A helical surface that mixes exposed hydrocarbon with charged and polar groups poses a double problem for an antibody. Its leucines and valines offer nonpolar packing, but covering them also strips water from neighbouring carboxylates and hydroxyls, which then need new partners. The surface here belongs to a signal transduction histidine kinase dimerisation/phosphoacceptor domain-containing protein from an Acidobacteriota bacterium.

Target sequence: MNSLQNASTLTSHRSSNEEFGDLGSLFHRLNNELGIILSHAELLEVKAMDDISRSRASQVVSSVLDAMGTARSIRSRINQLTNRD

Starting antibody Fv: VH: EVQLQESGPSLVKPSQTLSLTCSVTGDVGGIYRLSWIRKFPGNKLEYMGYIFMFGSAYYHPSLKSRISITRDTSKNQHYLQLSSVTTEDTATYYCANLPKDYWGEGTLVTVSA VL: DIVLTQSPATLSVTPGDSVSLSCRASQSIDDNLHWYQQKSHESPRLLIKYVSQKLSGIPSRFSGSGSGTDFTLSINSVETEDFGMYFCQQSFVTRQTFGGGTKLEIK

Folding the sequences together gives this model.
Amino acid sequence: MNSLQNASTLTSHRSSNEEFGDLGSLFHRLNNELGIILSHAELLEVKAMDDISRSRASQVVSSVLDAMGTARSIRSRINQLTNRD
Amino acid sequence: EVQLQESGPSLVKPSQTLSLTCSVTGDVGGIYRLSWIRKFPGNKLEYMGYIFMFGSAYYHPSLKSRISITRDTSKNQHYLQLSSVTTEDTATYYCANLPKDYWGEGTLVTVSA
Amino acid sequence: DIVLTQSPATLSVTPGDSVSLSCRASQSIDDNLHWYQQKSHESPRLLIKYVSQKLSGIPSRFSGSGSGTDFTLSINSVETEDFGMYFCQQSFVTRQTFGGGTKLEIK
Repeated sequence: MNSLQNASTLTSHRSSNEEFGDLGSLFHRLNNELGIILSHAELLEVKAMDDISRSRASQVVSSVLDAMGTARSIRSRINQLTNRD
Repeated sequence: EVQLQESGPSLVKPSQTLSLTCSVTGDVGGIYRLSWIRKFPGNKLEYMGYIFMFGSAYYHPSLKSRISITRDTSKNQHYLQLSSVTTEDTATYYCANLPKDYWGEGTLVTVSA
Repeated sequence: DIVLTQSPATLSVTPGDSVSLSCRASQSIDDNLHWYQQKSHESPRLLIKYVSQKLSGIPSRFSGSGSGTDFTLSINSVETEDFGMYFCQQSFVTRQTFGGGTKLEIK
């Protein structure tokens, strides 16, 4: 009887770090995925054989850089709201 | 926030190599692409080239025989070398970071005998 | 080279006026047109990339439009901090070029 209540109470005292630990790993994964996209887009830009292909690759690079910047802004805002760092 | 600062000689003789350093401080993890741009007397701007975060460089074709853009990630420094300069290379030289569009203060380089 | 022609060379206005700055390309560059501002004694500042994409922190009074060969930077209700030089730049080809600039000055 009381052990079930104690187990329920124990699980409710998880730290806020555990609640945001999945967010931290998700940001890491997102940055890695964007980094892979950026690497391939930069190679396409460098290797492009015509102006249209080069300009398309350049636009992908610009968009990925924007996405990486947005991701950093989101992480910073979450840290600010959780009073971390 | 990122700070950029150009450094190097302000006077270079014709036929010599112009060598500039861009020092990066602050949030250096936000450097993805570093560009070199110069402003000639008379307010003409020229995009000289840039270096990708993975080390490949891209040069304006009119400069490609004379220009080198490199970096040292351990020092957070980027380098511009422009060989065989003439008086027509007199300009204010800037380094800039994209996508945040941070710029150095610029450095005037005069090419004169 | 792709030539970018900016007009007018000089705009003299009173704060509060709305203005349009023109950039014309010698050939189609699709949407590969960018706008820079340079105030006296400052480094250039990228305002708008790819015709209409404003960078973070650029005031809402700035907007860009156009396509192909004809592009416009609009400033709605000019403020005193907006005076300076404005340049367009194309990135369609490897040999990237800038326009000659438009000077925005107080009347």

Residues marked HC or LC belong to the antibody's heavy or light chain, numbered sequentially along each, and unmarked residues belong to the target. All structures and binding outcomes here are computed, and none has been measured.

At the start, the heavy chain faces L38, S39, E42, E45, V46 and L65, while the light chain meets D51, I52, R54, Q59, S62 and D66. Each round mutates the working design, the best so far, and is judged against it.

## Round 1: HC Y32D and HC F54I

HC Y32, in CDR-H1, packs against L65, and HC F54, in CDR-H2, rests on S39. Modelling the two mutations together suggests essentially unchanged binding, so the working design stays.

The aspartate only grazes L38, E42 and L65, and the isoleucine brushes L43 and V46. HC K100 now packs against L65, which may compensate for the lost tyrosine contact.

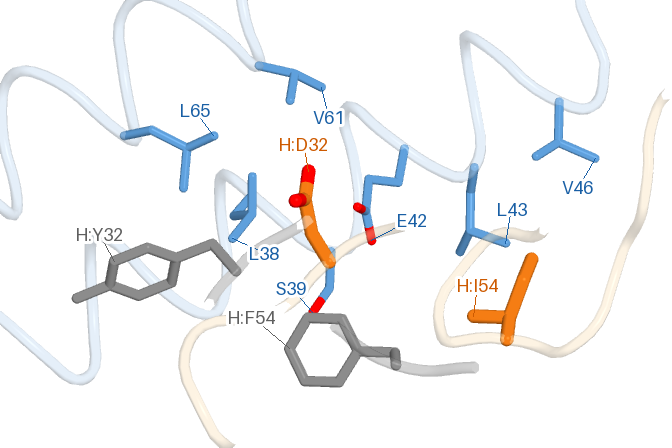
HC Y32D and HC F54I near L38, S39, E42 and L65, with old side chains gray, new ones orange and target residues blue. These views use one predicted model apiece and draw its polar contacts as dashes; only those that persist from model to model count as bonds in the text.

## Round 2: LC F92S

LC F92, in CDR-L3, lays its ring against D51 and I52 while its backbone hydrogen-bonds to R54. The serine variant is predicted to bind far less avidly than the working design and is dropped.

No reliable bound structure emerges. Serine can offer the same backbone atoms but little nonpolar surface, so the missing ring is the probable cause.

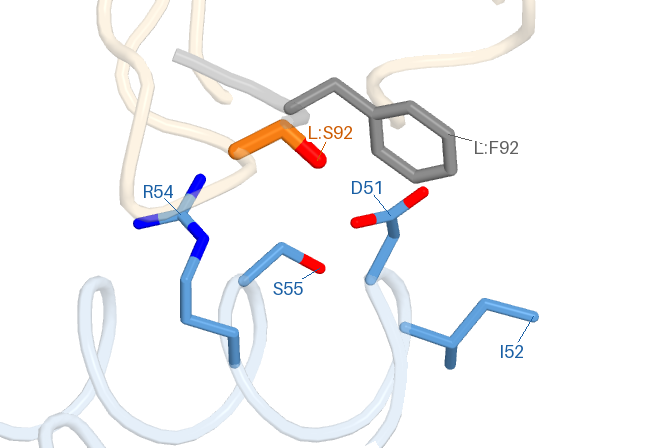
LC F92S overlaid on the earlier design's pose, with D51, I52 and R54.

## Round 3: HC S56G and LC V93Y

HC S56, in CDR-H2, has no stable contact with the target. LC V93, in CDR-L3, touches D51 and makes a backbone hydrogen bond to R54. Next to the working design, the double variant is predicted to bind much worse, and neither mutation is kept.

The model cannot place it convincingly. Tyrosine may crowd D51, or glycine may loosen CDR-H2, but the paired test cannot separate these possibilities.

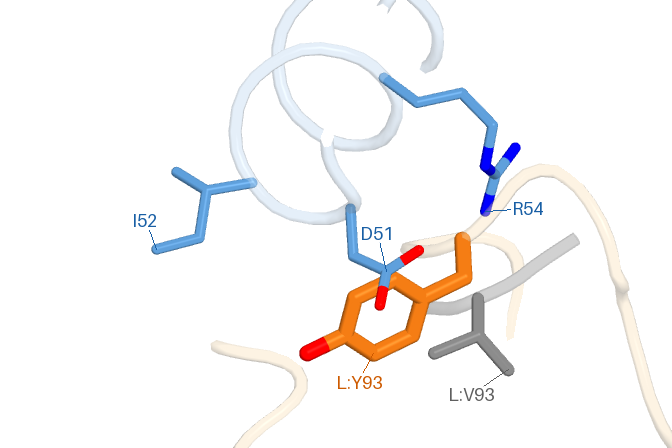
LC V93Y superimposed on the earlier pose, beside D51, I52 and R54.

## Round 4: HC Y58I

HC Y58 lies in CDR-H2 and makes no lasting target contact. With isoleucine here, the complex is expected to form more readily, and this variant becomes the working design.

HC I58 just reaches V46. A compact aliphatic group suits a valine neighbour, but so faint a contact does not really explain the gain.

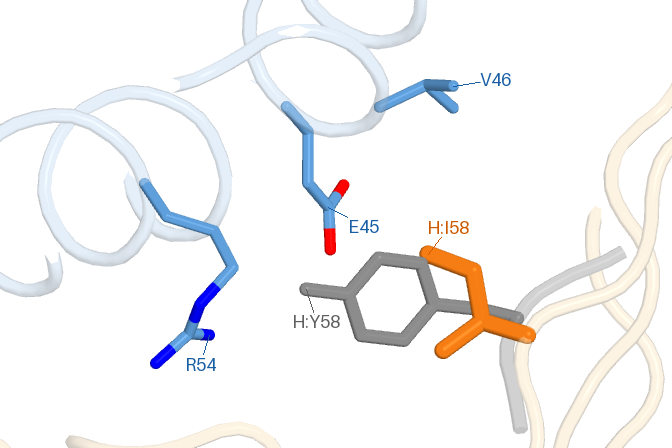
HC Y58I with E45, V46 and R54.

## Round 5: LC K49N

LC K49, a framework residue, hydrogen-bonds to S62 and forms a salt bridge with D66. Modelling asparagine here suggests much poorer binding, so lysine stays.

The variant has no dependable docking geometry. Asparagine is shorter and neutral, and probably leaves D66 without a countercharge while falling short of S62.

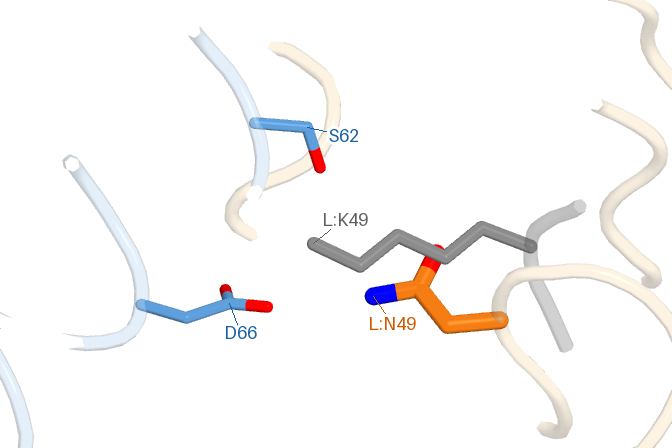
LC K49N placed on the earlier pose, facing S62 and D66.

## Round 6: LC V93T

In the current model, LC V93 simply packs against D51. The threonine variant is predicted to bind more avidly and takes over as the working design, retaining HC Y58I.

The D51 contact persists. Threonine keeps valine's branched shape while exchanging a methyl for a hydroxyl, which may sit more comfortably beside a carboxylate, although no new hydrogen bond is seen.

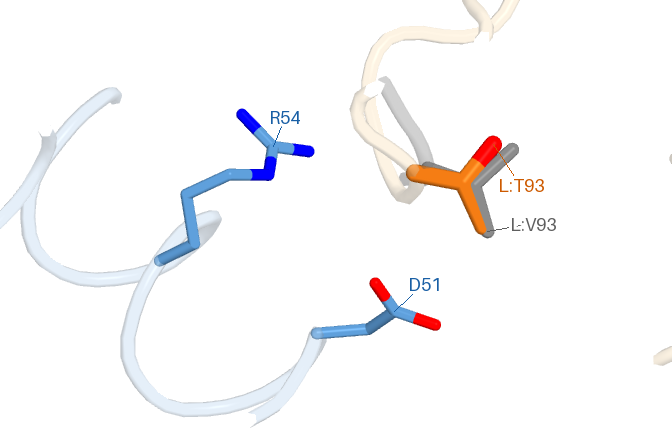
LC V93T beside D51 and R54.

## Round 7: LC Y50N

LC Y50, in CDR-L2, lies against Q59 and S62. Compared with the working design, the asparagine variant is predicted to bind far worse and is set aside.

Its position on the target becomes uncertain. Although both target residues are polar, tyrosine seems to contribute a broad packing surface that a small amide cannot supply.

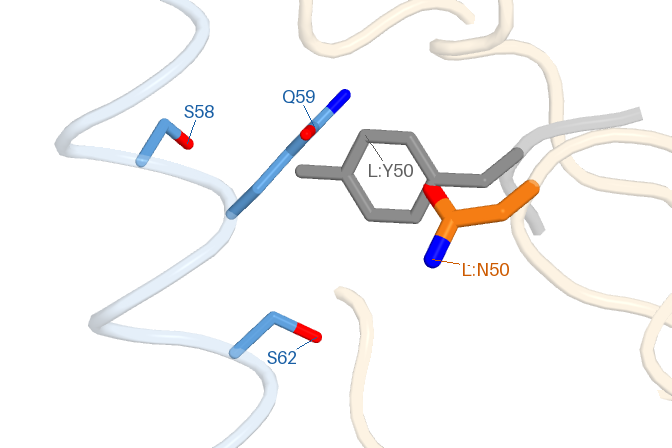
LC Y50N with S58, Q59 and S62.

## Round 8: LC F92P

LC F92 still packs against D51 and I52, with its backbone bonded to R54. If it becomes proline, the complex is expected to form much less readily, so phenylalanine remains.

No trustworthy pose results. Proline removes the aromatic ring, as serine does, and its restricted backbone may also distort the loop that meets R54.

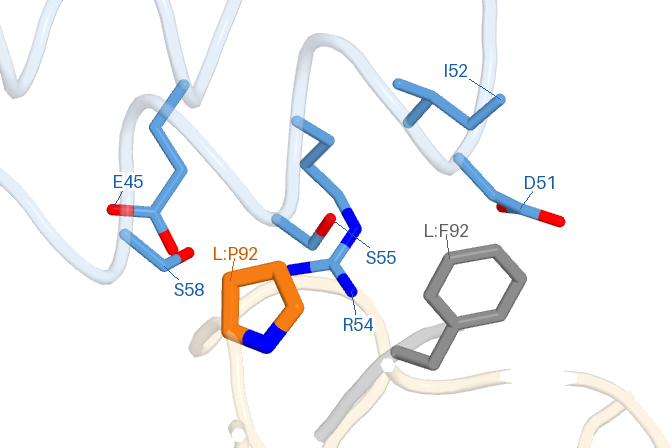
LC F92P laid over the earlier pose, near D51, I52 and R54.

## Round 9: HC F52I and HC K100R

HC F52, in CDR-H2, covers E42, E45 and V46, while HC K100, in CDR-H3, lightly touches L65 and G69. Modelling the pair suggests better binding, and both mutations join the working design.

HC I52 packs against E42 alone. That glutamate gains a salt bridge with HC R33 and a hydrogen bond to the backbone of HC F54, while LC T94 loses its hydrogen bond to R54. HC R100 sits near R72, a potentially repulsive pairing. Removing the ring may let E42 reach polar partners, but neither mutation is tested alone, so the gain belongs to the pair.

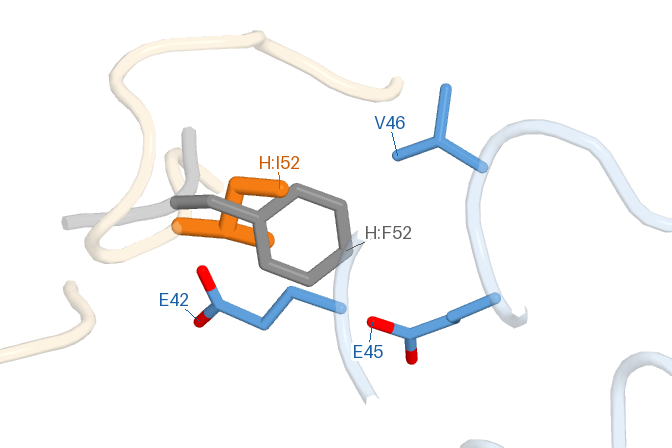
HC F52I with E42, E45 and V46.

## Round 10: LC Y50P

LC Y50 continues to rest on Q59 and S62. The proline variant is predicted to bind less avidly than the working design and is not adopted.

Proline keeps only a glancing contact with Q59. Together with the asparagine result, this suggests that the position needs a side chain large enough to reach across to S62.

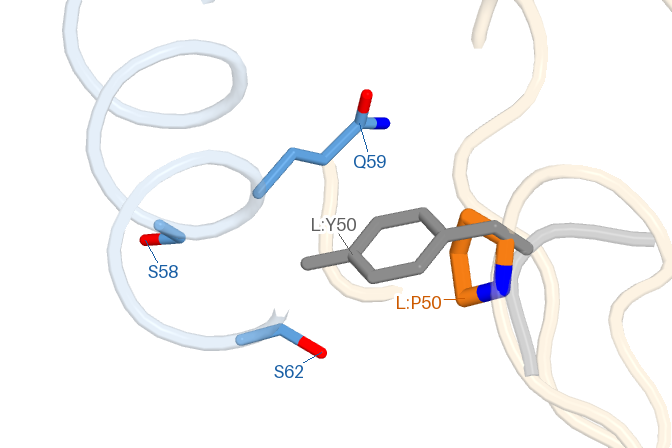
LC Y50P alongside S58, Q59 and S62.

## Round 11: LC F92H

Histidine puts a smaller, more polar ring where LC F92 meets D51, I52 and, through its backbone, R54. Next to the working design, this variant is predicted to bind worse and is discarded.

The backbone bond to R54 survives, but packing against D51 and I52 disappears, and a new contact between HC F54 and L43 does not make up the difference. The backbone bond alone thus appears insufficient.

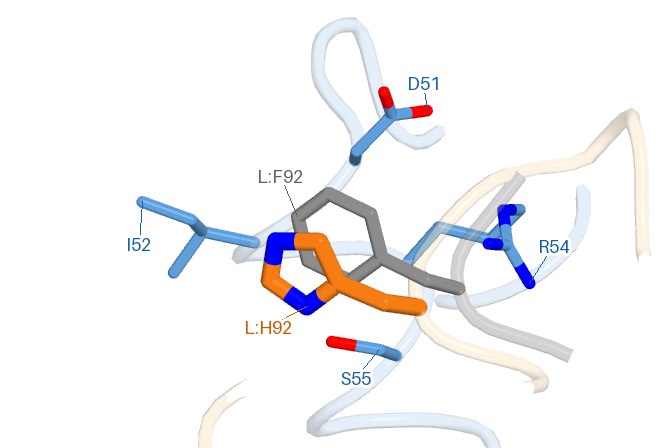
LC F92H near D51, I52 and R54.

## Round 12: HC S56E

HC S56 now skims V46. With glutamate in its place, the complex is expected to form about as readily, and the working design keeps serine.

The longer side chain packs against V46. Its carboxylate gains no partner on the target, so the extra contact may be too small to matter or offset by placing charge near a nonpolar residue.

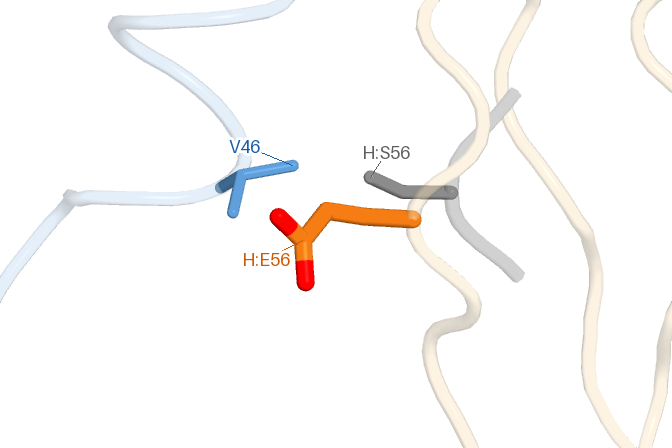
HC S56E next to V46.

## Round 13: LC F92Y

Tyrosine adds a hydroxyl to the LC F92 ring that covers D51 and I52. Modelling this mutation suggests binding is about unchanged, so the working design stands.

Both the packing and the backbone bond to R54 are preserved. Of the replacements tried here, only tyrosine retains a six-membered aromatic ring, which is probably what this patch requires.

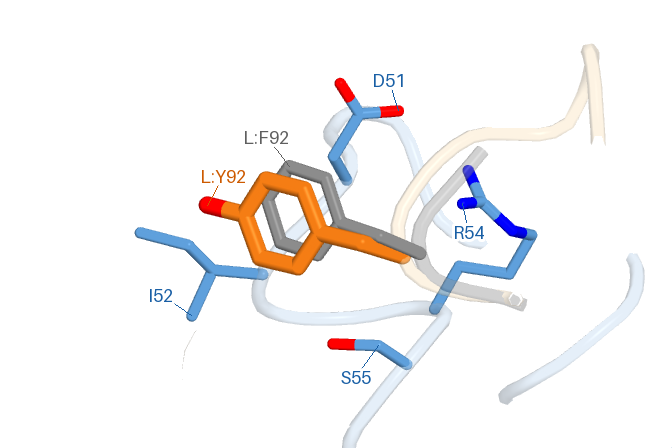
LC F92Y with D51, I52 and R54.

## Round 14: LC T93P

LC T93 packs against D51. The proline variant is predicted to bind less avidly than the working design, and threonine is retained.

Proline scarcely reaches D51, and neighbouring LC F92 loses its backbone bond to R54, suggesting that the loop has been reshaped. New contacts appear elsewhere: a salt bridge from HC D27 to R72, packing of HC F54 on L43, and a hydrogen bond from LC N32 to S55. They apparently do not repay the loss in CDR-L3.

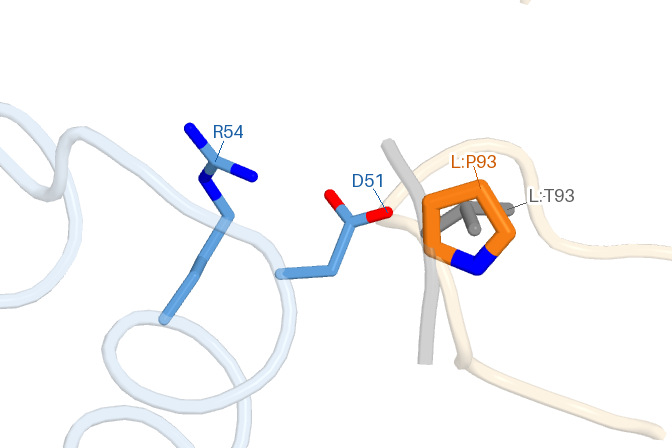
LC T93P facing D51 and R54.

## Round 15: HC Y32G

HC Y32 now packs against L38, L65 and M68. Compared with the working design, the glycine variant is predicted to bind about equally well and is not carried forward.

Glycine makes no persistent target contact, so the contacts do not explain this tolerance. The result does agree with round 1, where the tyrosine is also lost without a net predicted cost.

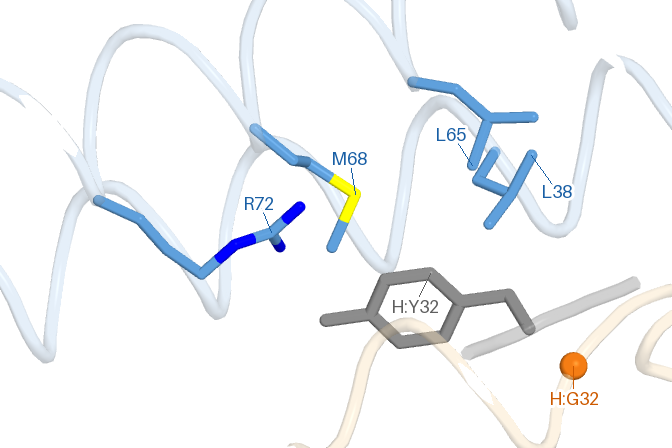
HC Y32G with L38, L65 and M68.

## Round 16: LC N32R

LC N32, in CDR-L1, hydrogen-bonds to Q59 in the starting design but now only brushes S55. With arginine here, the complex is expected to form far less readily, so asparagine stays.

No credible bound arrangement is found. A long, positive side chain may crowd the helix or be repelled by R56, though without a pose this remains conjecture.

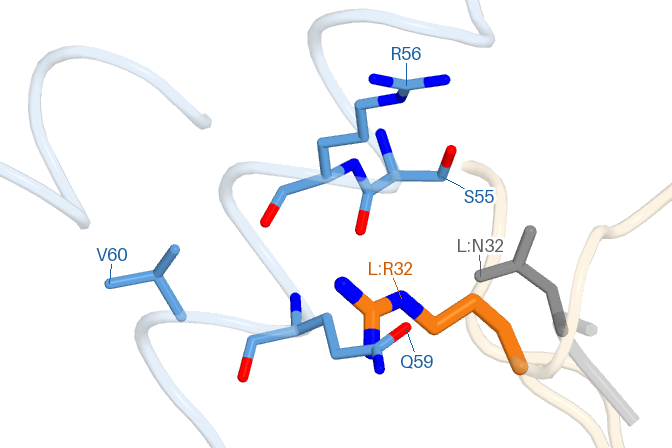
LC N32R overlaid on the earlier pose, near S55, R56 and Q59.

## The resulting design

The best design overall comes from round 9 and carries HC F52I, HC Y58I, HC K100R and LC V93T. It is predicted to bind far better than the starting antibody, with moderate confidence in the modelled interface.

Final Fv: VH: EVQLQESGPSLVKPSQTLSLTCSVTGDVGGIYRLSWIRKFPGNKLEYMGYIIMFGSAIYHPSLKSRISITRDTSKNQHYLQLSSVTTEDTATYYCANLPRDYWGEGTLVTVSA VL: DIVLTQSPATLSVTPGDSVSLSCRASQSIDDNLHWYQQKSHESPRLLIKYVSQKLSGIPSRFSGSGSGTDFTLSINSVETEDFGMYFCQQSFTTRQTFGGGTKLEIK

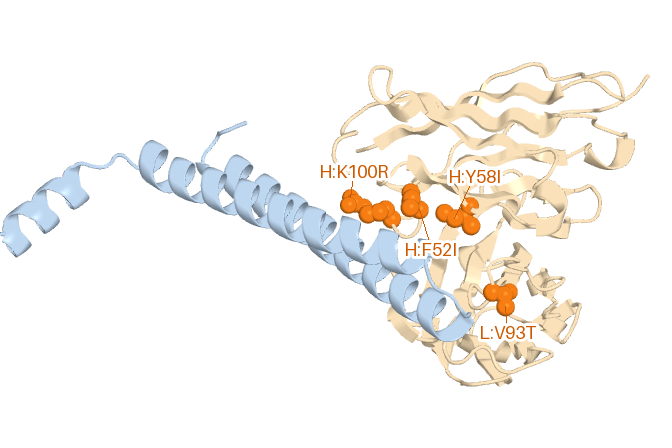
The final complex, with the target pale blue, the antibody pale orange and side chains that differ from the start as orange spheres.

## What this target wants

The predictions favor a light chain with a phenylalanine or tyrosine ring at LC 92 against D51 and I52, and a CDR-L3 backbone that bonds to R54. They also favor tyrosine at LC 50 across Q59 and S62, lysine at LC 49 to meet S62 and D66, and a small, branched, polar threonine at LC 93.

On the heavy chain, they favor isoleucine at HC 58 and the combination of HC I52 with HC R100. In that model HC R33 pairs with E42 and E45, HC Y50 hydrogen-bonds to E45, HC M53 packs against L38 and S39, and HC P99 against L65, though none of these four is tested by mutation. HC 32 and HC 56 appear tolerant of change.

The predictions weigh against smaller replacements for the rings at LC 50 and LC 92, a short neutral residue at LC 49, proline at LC 93 and arginine at LC 32.